A minibinder for salmonid N-alpha-acetyltransferase 30

The target was N-alpha-acetyltransferase 30 from Salmonidae, possibly a single domain of the protein. Its modelled binding site was a tyrosine-rich surface formed by a short helix, nearby loops and parts of the adjoining strands.

Target sequence: MPTMGMAEIDSSSFDGVLTCSKEVVVMEGDMEDHGTLCAEEDLVASALAATITSQVIVEELRRLGLCSNIEGDVEYVPYESELQMSDIKRLITKDLSEPYSIYTYRYFIHNWPQLCFLAMVDKDCVGAIVCKLDMHKKIHRGYIAMLAVDSRYRRKGIGTYLVKKAIYAMMDDDCDEVVLETEITNQSAQKLYENLGFVRDKRLFQYYLNGVDALRLKLWLR

Starting binder, 66 residues: NLPELDDPTIEMLRNGFLEEKEKTKHLGPEEAEREIKRYMKVALRYLGVEQQYIPALADYYFDKWN

A model of the two together, with the target as the first chain:
């Protein structure tokens, strides 16, 4: 359950949920101006609130244990065989704007199949998440390399559930943090991850081949 | 200086290079080079190579293996 705050809720939409979770990019913008004391306290309060929200979401995942493999009419299964690779390839081809690199995803999937999940409606694969593990300066980092949901099944919580399955599996693999990049212009992806407690970590200049900046999002697991 | 990649990373990149070279065999040499380097840049990014080194590393391994 997302934590609800009423402060910035506008009657216009789902923005209320994001406003409760994330109001400001907490890890950016150190201010030196005439209102520095008040602004610094606001930035510190915002950082603490974001950290608390992330910890509540992480503790909820730990308390609930592994999410059920079934949510509504969707079954979430781990990657188990190459027969599933054609489904992943199809999702990647339709939903990613860069030249797809199936060998990179195949490399991740074969090294970390326990971090790859597919969302199934009957026998149709309607979503997938592909991840890797990394060691960054003695920090165990889970990395979400791809999240794709069939356009016919979007806004049904499938993407969110796939991310939760991956986060829980990364907790089982003793990860310290979860990281991903998305286009700075991809507001729906930003909203999805921020509702799960991810915070903005940094902006990466001209990260994608088309020249678009990336926003790196991070979730502390411990 | 260019960062050194470990052997499993180099092997993965080389395997992808060879497959992309085969897939682009029907293209002219300039177009094939562009497509192969696009793959290598995306692969290097997902492998965690810092963005500033990616163009030079793609050029280096393309020249080495082509």
């Amino acid at each position: 359950m997302p934590t609800m705050g009423m402060a910035e809720i506008d009657s216009s939409s789902f923005d209320g949920v994001l406003t409760c979770s994330k109001e400001v990019v907490v890890m950016e913008g150190d201010m030196e101006d005439h209102g520095t004391l008040c602004a610094e306290e606001d930035l510190v309060a915002s950082a603490l609130a974001a950290t608390i929200t992330s910890q509540v979401i992480v503790e909820e995942l730990r308390r609930l244990g592994l999410c059920s493999n079934i949510e509504g009419d969707v079954e979430y299964v781990p990657y188990e065989s190459e027969l599933q690779m054609s489904d992943i390839k199809r999702l990647i081809t339709k939903d990613l704007s860069e030249p797809y690199s199936i060998y990179t995803y195949r490399y991740f999937i074969h090294n970390w199949p326990q971090l790859c999940f597919l969302a199934m409606v009957d026998k149709d694969c309607v979503g997938a998440i592909v991840c890797k593990l990394d060691m960054h300066k003695k920090i165990h980092r889970g990395y979400i390399a791809m999240l794709a949901v069939d356009s016919r099944y979007r806004r049904k919580g499938i993407g969110t559930y796939l991310v939760k399955k991956a986060i829980y599996a990364m907790m089982d693999d003793d990860c310290d943090e979860v990281v991903l990049e998305t286009e700075i212009t991809n507001q729906s992806a930003q909203k999805l991850y921020e509702n799960l407690g991810f915070v903005r970590d940094k902006r990466l200049f001209q990260y994608y081949l088309n020249g678009v900046d990336a926003l790196r999002l991070k979730l502390w697991l411990r | 200086n260019l960062p050194e990649l470990d052997d499993p990373t180099i092997e993965m990149l080389r395997n992808g290079f060879l497959e992309e070279k085969e897939k682009t065999k029907h293209l002219g040499p300039e177009e094939a080079e562009r497509e192969i380097k696009r793959y290598m840049k995306v692969a290097l990014r997902y492998l965690g190579v810092e963005q500033q080194y990616i163009p030079a590393l793609a050029d280096y391994y393309f020249d080495k293996w082509n």

The site included target residues from Glu98 to Phe108, the strand residues Lys132 and Ala145, and the loop from Gln206 to Leu209. All structures were computed, and every verdict on binding came from a prediction of the interface, not a measurement. Each mutant was made from and compared with the template, meaning the best design so far. The first template was the starting binder, which could not be placed reliably on the target.

1. Arg38Met, in binder helix 2, ranked lower than the template. It exchanged a positive charge for a flexible nonpolar side chain, but neither design had a dependable pose, so contacts could not explain the drop. Arg38 stayed.

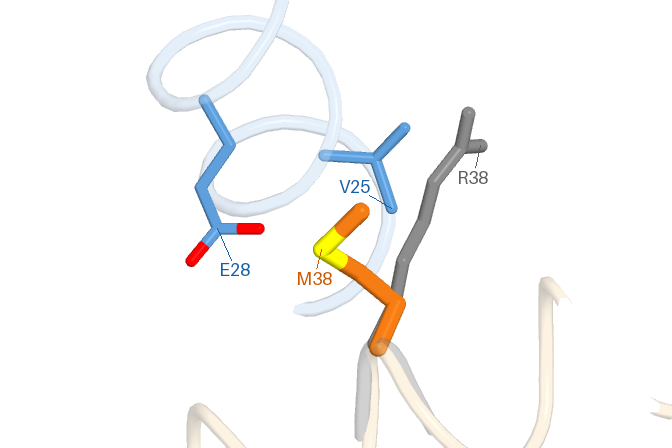
Arg38Met near target Val25 and Glu28, with the old binder laid onto the new pose, the old side chain in gray, the new one in orange and target residues in blue. Throughout, dashed lines are the polar contacts of just the one model drawn; the discussion ignores those that don't recur across predictions.

2. Val42Ala, also in helix 2, lowered predicted affinity. Alanine offers less nonpolar surface than valine, which may have mattered, although the placement of both designs was uncertain. Val42 was retained.

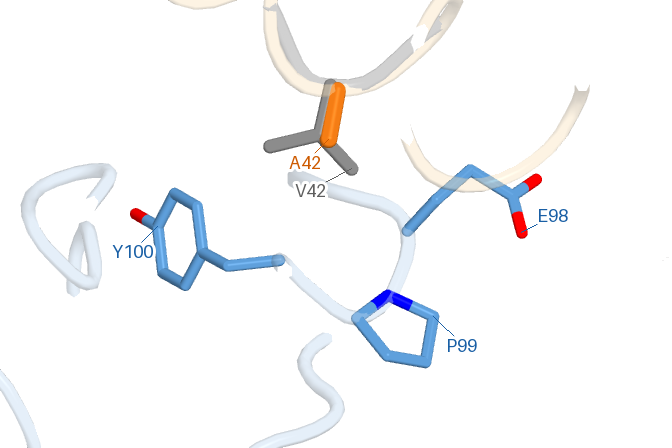
Val42Ala beside target Glu98, Pro99 and Tyr100, with the old binder overlaid on the new pose.

3. Tyr39Trp ranked lower. It put a larger aromatic ring on helix 2 without settling the binder on the target, leaving no trustworthy contacts to interpret. The template kept Tyr39.

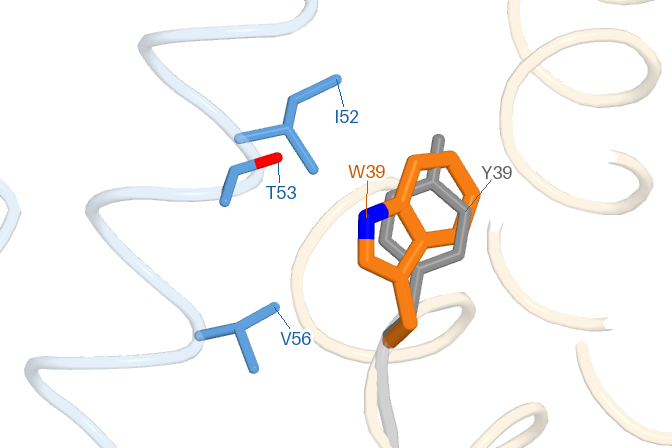
Tyr39Trp near target Ile52, Thr53 and Val56, with the old binder overlaid on the new pose.

4. With Gly16Ile, in helix 1, predicted affinity was higher. The binder now took a defined position, with Ile16 resting against target Ser101 and Tyr103. Glycine has no side chain to pack and tends to loosen helices, so isoleucine plausibly both filled a gap and steadied helix 1. This mutant became the template.

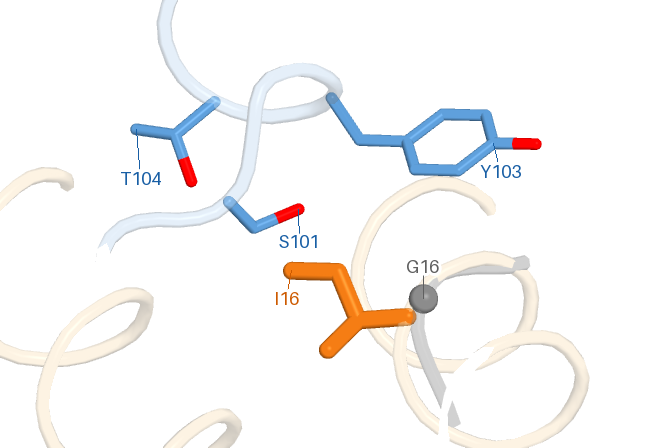
Gly16Ile beside target Ser101, Tyr103 and Thr104, with the old binder overlaid on the new pose.

5. Ile16Gln ranked far lower. Whereas isoleucine had lain against target Ser101 and Tyr103, the glutamine mutant could not be positioned with confidence. A flexible polar amide was apparently a poor substitute for a compact hydrocarbon, and Ile16 stayed.

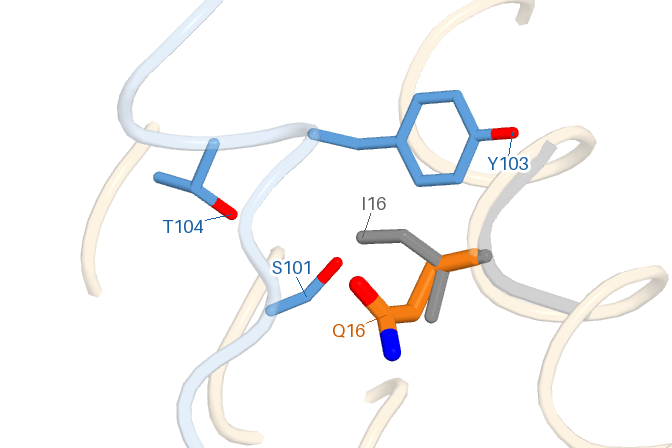
Ile16Gln laid onto the earlier pose, with target Ser101, Tyr103 and Thr104.

6. Gly48Asn, in the loop after helix 2, left predicted affinity about the same. Glycine had made no consistent contact, while asparagine formed a hydrogen bond to target Asp134, and binder Tyr46 gained packing against target Ala145. An exposed hydrogen bond often merely replaces one to water, which could explain the lack of benefit. The mutation was not adopted.

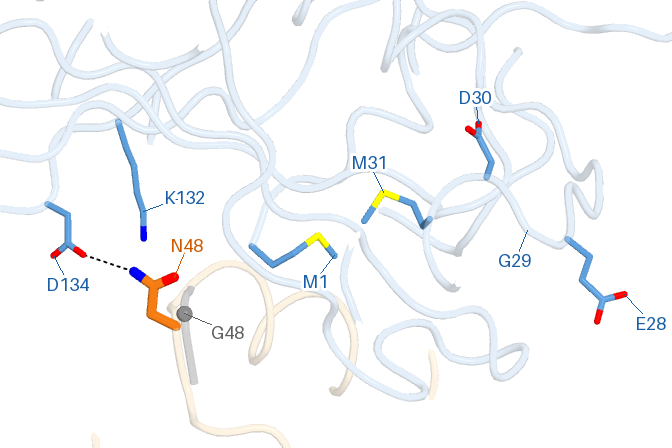
Gly48Asn with target residues including Glu28, Asp30, Lys132 and Asp134.

7. For Ile16Trp, predicted affinity was far lower. The defined pose was lost, and with it the packing against target Ser101 and Tyr103. Tryptophan was probably too bulky, which suggested that size mattered here as well as nonpolar character. The template was unchanged.

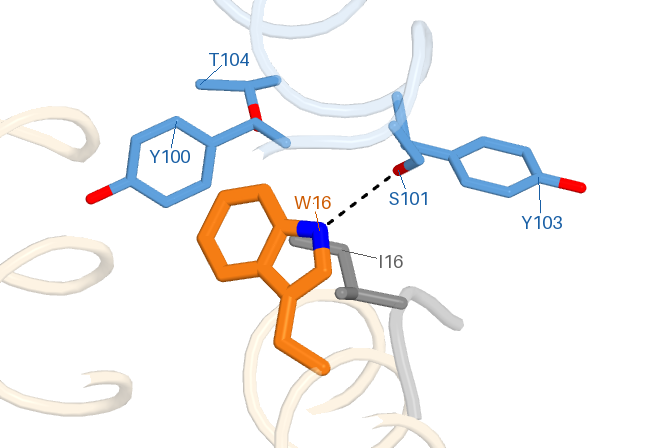
Ile16Trp among target Tyr100, Ser101, Tyr103 and Thr104.

8. Tyr46Leu, in helix 2, ranked far higher. Tyrosine had sat against target Tyr100, Thr104, Tyr105 and Phe108. Leucine kept those partners, reached target Ala145 and made a hydrogen bond through its backbone to target Lys132. Its neighbours also gained contacts: binder Arg45 hydrogen-bonded to target Tyr100, while binder Leu47 met target Phe108 and made its own backbone hydrogen bond to Lys132. The smaller aliphatic side chain seemingly let the end of the helix seat more closely in this aromatic pocket. The mutant became the template.

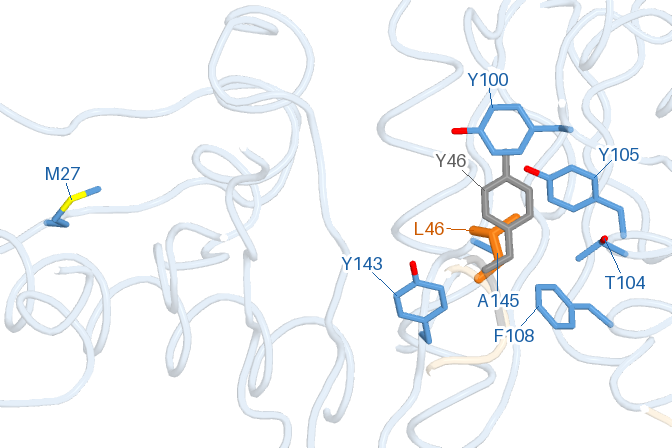
Tyr46Leu with target residues including Tyr100, Thr104, Tyr105, Phe108 and Ala145.

9. Gln52Met, in helix 3, ranked about level with the template. Neither side chain engaged the target consistently, so the added nonpolar surface presumably had nothing to cover. Gln52 was kept.

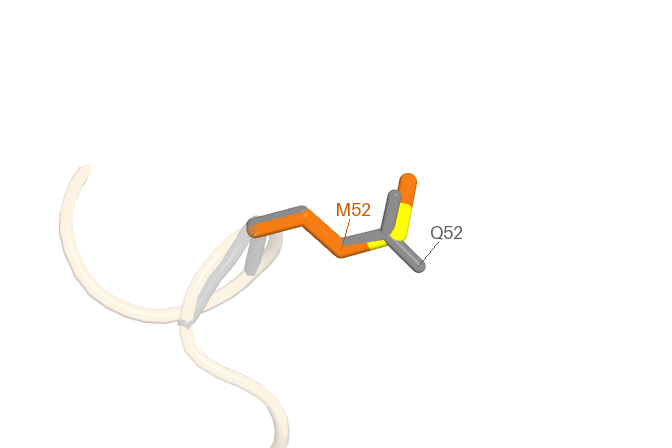
Gln52Met, with the old binder overlaid on the new pose and no target residue near enough to draw.

10. Tyr39Leu and Ala43Leu, made together in helix 2, gave far lower predicted affinity. Tyr39 had covered target Pro99, Tyr100 and Ser101, and Ala43 had touched target Thr104, but the double mutant had no reliable placement. Losing the ring, crowding the alanine's position or both could have been responsible. Neither mutation was tested alone, and neither was carried forward.

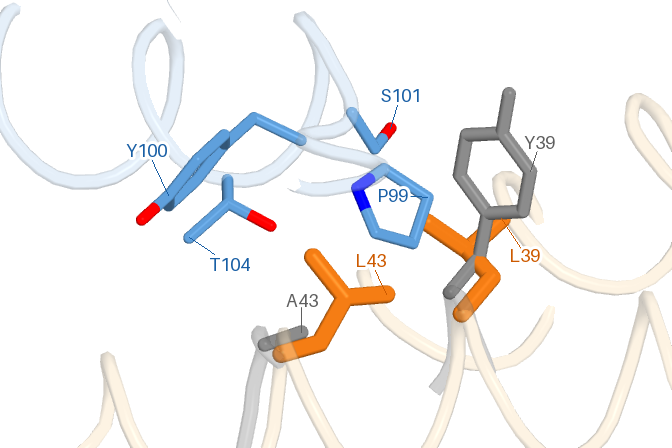
Tyr39Leu and Ala43Leu laid onto the earlier pose, with target Pro99, Tyr100, Ser101 and Thr104.

11. Glu19Lys, in helix 1, ranked far lower. Glutamate had leaned on target Tyr103, and reversing the charge left the pose uncertain. Repulsion from nearby target Arg106 was one possible cause, although no salt bridge to it had been seen. The template kept Glu19.

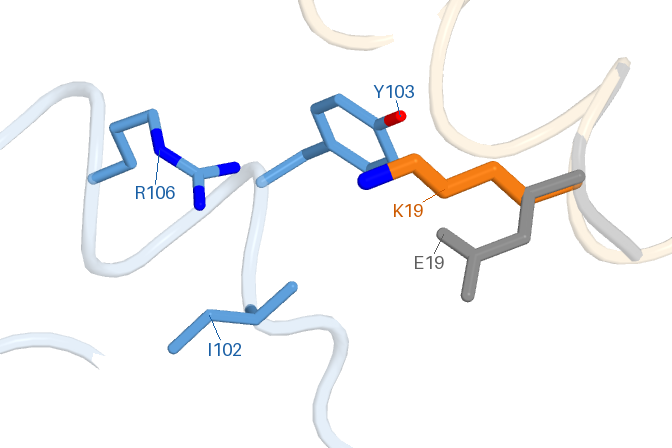
Glu19Lys laid onto the earlier pose, with target Ile102, Tyr103 and Arg106.

12. Predicted affinity was higher with Glu19Asp and Leu47Ile together. In helix 1, Asp19 touched target Tyr103 as glutamate had. In helix 2, Ile47 preserved leucine's packing against target Tyr107 and Phe108 and its backbone hydrogen bond to target Lys132. The unchanged partners did not explain the gain. A subtly better fit was possible, but neither mutation could be credited alone. Both entered the template.

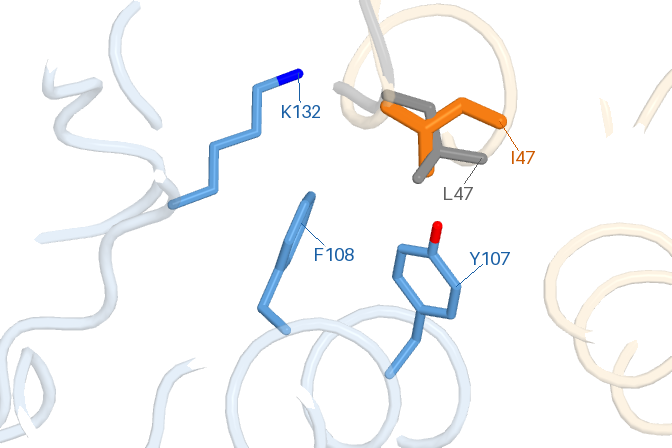
Leu47Ile beside target Tyr107, Phe108 and Lys132.

13. Ile16Gln, now made in the updated template, ranked lower. Isoleucine had rested on target Ser101. In a shifted pose, glutamine hydrogen-bonded to target Ser101 and Thr104 and lay against Ser101 and Tyr103. Those bonds may not have repaid the cost of stripping water from the amide, a reading consistent with mutant 5. Ile16 remained.

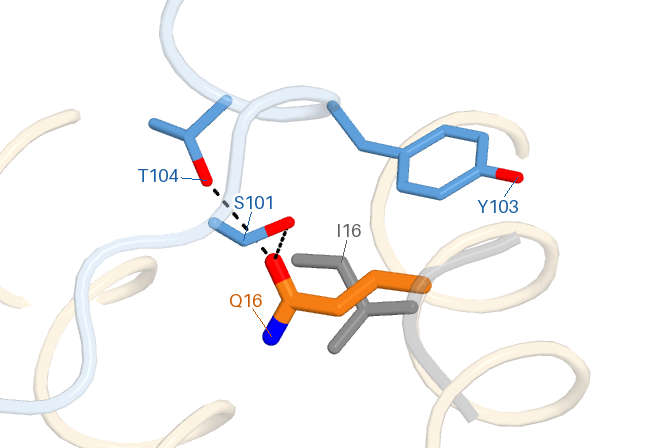
Ile16Gln beside target Ser101, Tyr103 and Thr104.

14. Arg45Glu, in helix 2, made predicted affinity far lower. Arginine had formed a salt bridge with target Glu98 and lain against target Tyr207 and Tyr208. Glutamate only grazed target Ser12 and Ser13 as the binder moved. Binder Arg38 and Lys41 also lost contact with target Leu209, and binder Ile47 lost its backbone hydrogen bond to target Lys132. Turning attraction to Glu98 into repulsion probably displaced the helix. Arg45 was retained.

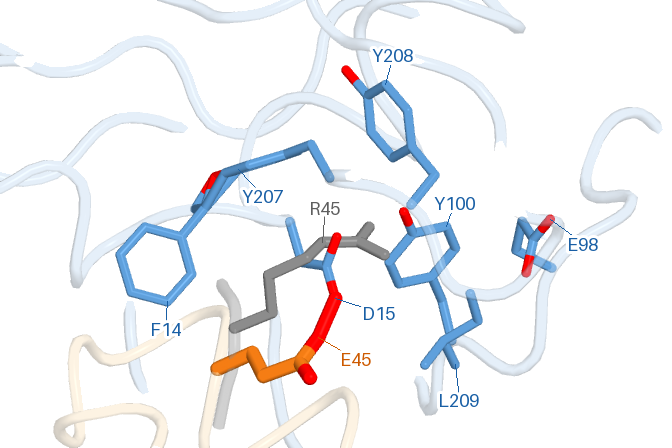
Arg45Glu with target residues including Glu98, Tyr100, Tyr207, Tyr208 and Leu209.

15. Val42Arg ranked far lower. Valine had nestled among target Glu98, Pro99, Tyr100 and Leu209. Arginine instead touched target Glu23 and Tyr100 and hydrogen-bonded to the backbone of Pro99. The pose changed, pulling binder Arg38 off target Pro99 and binder Tyr39 off both Pro99 and Tyr100. Taken with Val42Ala, this suggested a snug nonpolar space that alanine underfilled and that could not hold a long, charged side chain. Val42 stayed.

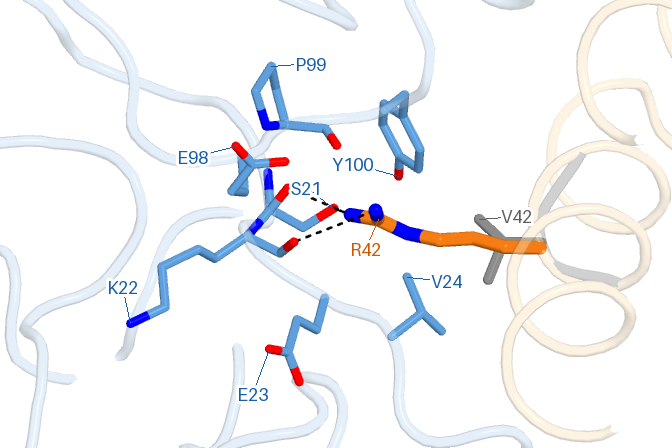
Val42Arg near target Glu23, Glu98, Pro99 and Tyr100, with the old binder overlaid on the new pose.

16. Gly48Asn, repeated in the current template, left predicted affinity essentially unchanged. Glycine had only brushed target Lys132. Asparagine hydrogen-bonded to target Lys132 and Tyr143 and rested against the latter, while binder Leu46 gained contact with target Ala145. As in mutant 6, competition from water may have cancelled the value of the new polar contacts. The mutation was not kept.

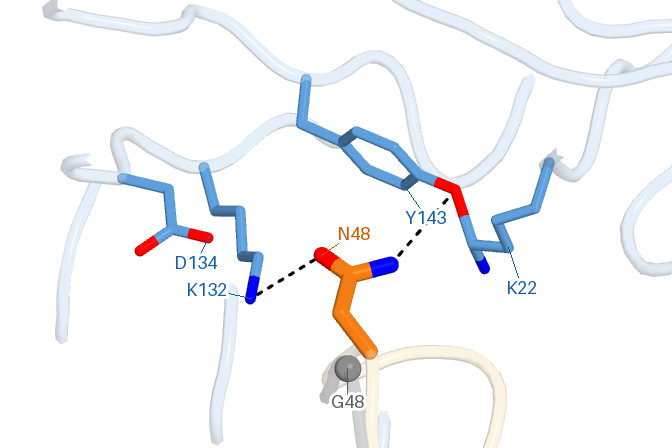
Gly48Asn with target Lys22, Lys132, Asp134 and Tyr143.

The best design overall was mutant 12, which carried Gly16Ile, Glu19Asp, Tyr46Leu and Leu47Ile. It ranked far higher than the starting binder, and its interface was predicted with confidence.

Final sequence: NLPELDDPTIEMLRNIFLDEKEKTKHLGPEEAEREIKRYMKVALRLIGVEQQYIPALADYYFDKWN

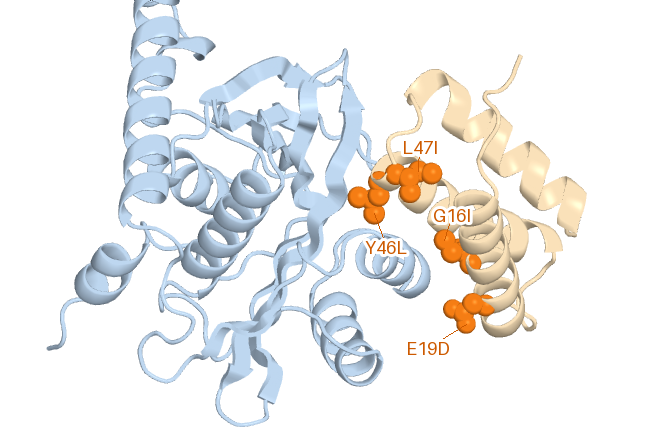
The whole final complex, with the target in pale blue, the binder in pale orange and the side chains that differ from the start as orange spheres.

The predictions favored a binder whose helix 2 carried most of the interface, with moderately sized nonpolar side chains against the target's aromatic rings. Binder position 46 preferred leucine to tyrosine beside target Tyr100, Thr104 and Phe108, and position 42 preferred valine to alanine or arginine over target Pro99 and Tyr100. Binder Ile47 covered target Tyr107 and Phe108, and the backbones at positions 46 and 47 engaged target Lys132. Position 45 called for arginine, which paired with target Glu98. Binder Arg38, Tyr39 and Ala43 were better kept than replaced by the alternatives tried, although Ala43 was changed only alongside Tyr39.

On helix 1, facing target Ser101 and Tyr103, the predictions favored a compact nonpolar isoleucine at position 16 and an acidic residue at 19. They disfavored glycine, glutamine or tryptophan at 16 and charge reversal at 19 or 45. Extra hydrogen bonds from position 48 and extra nonpolar surface at 52 brought no clear gain in predicted affinity.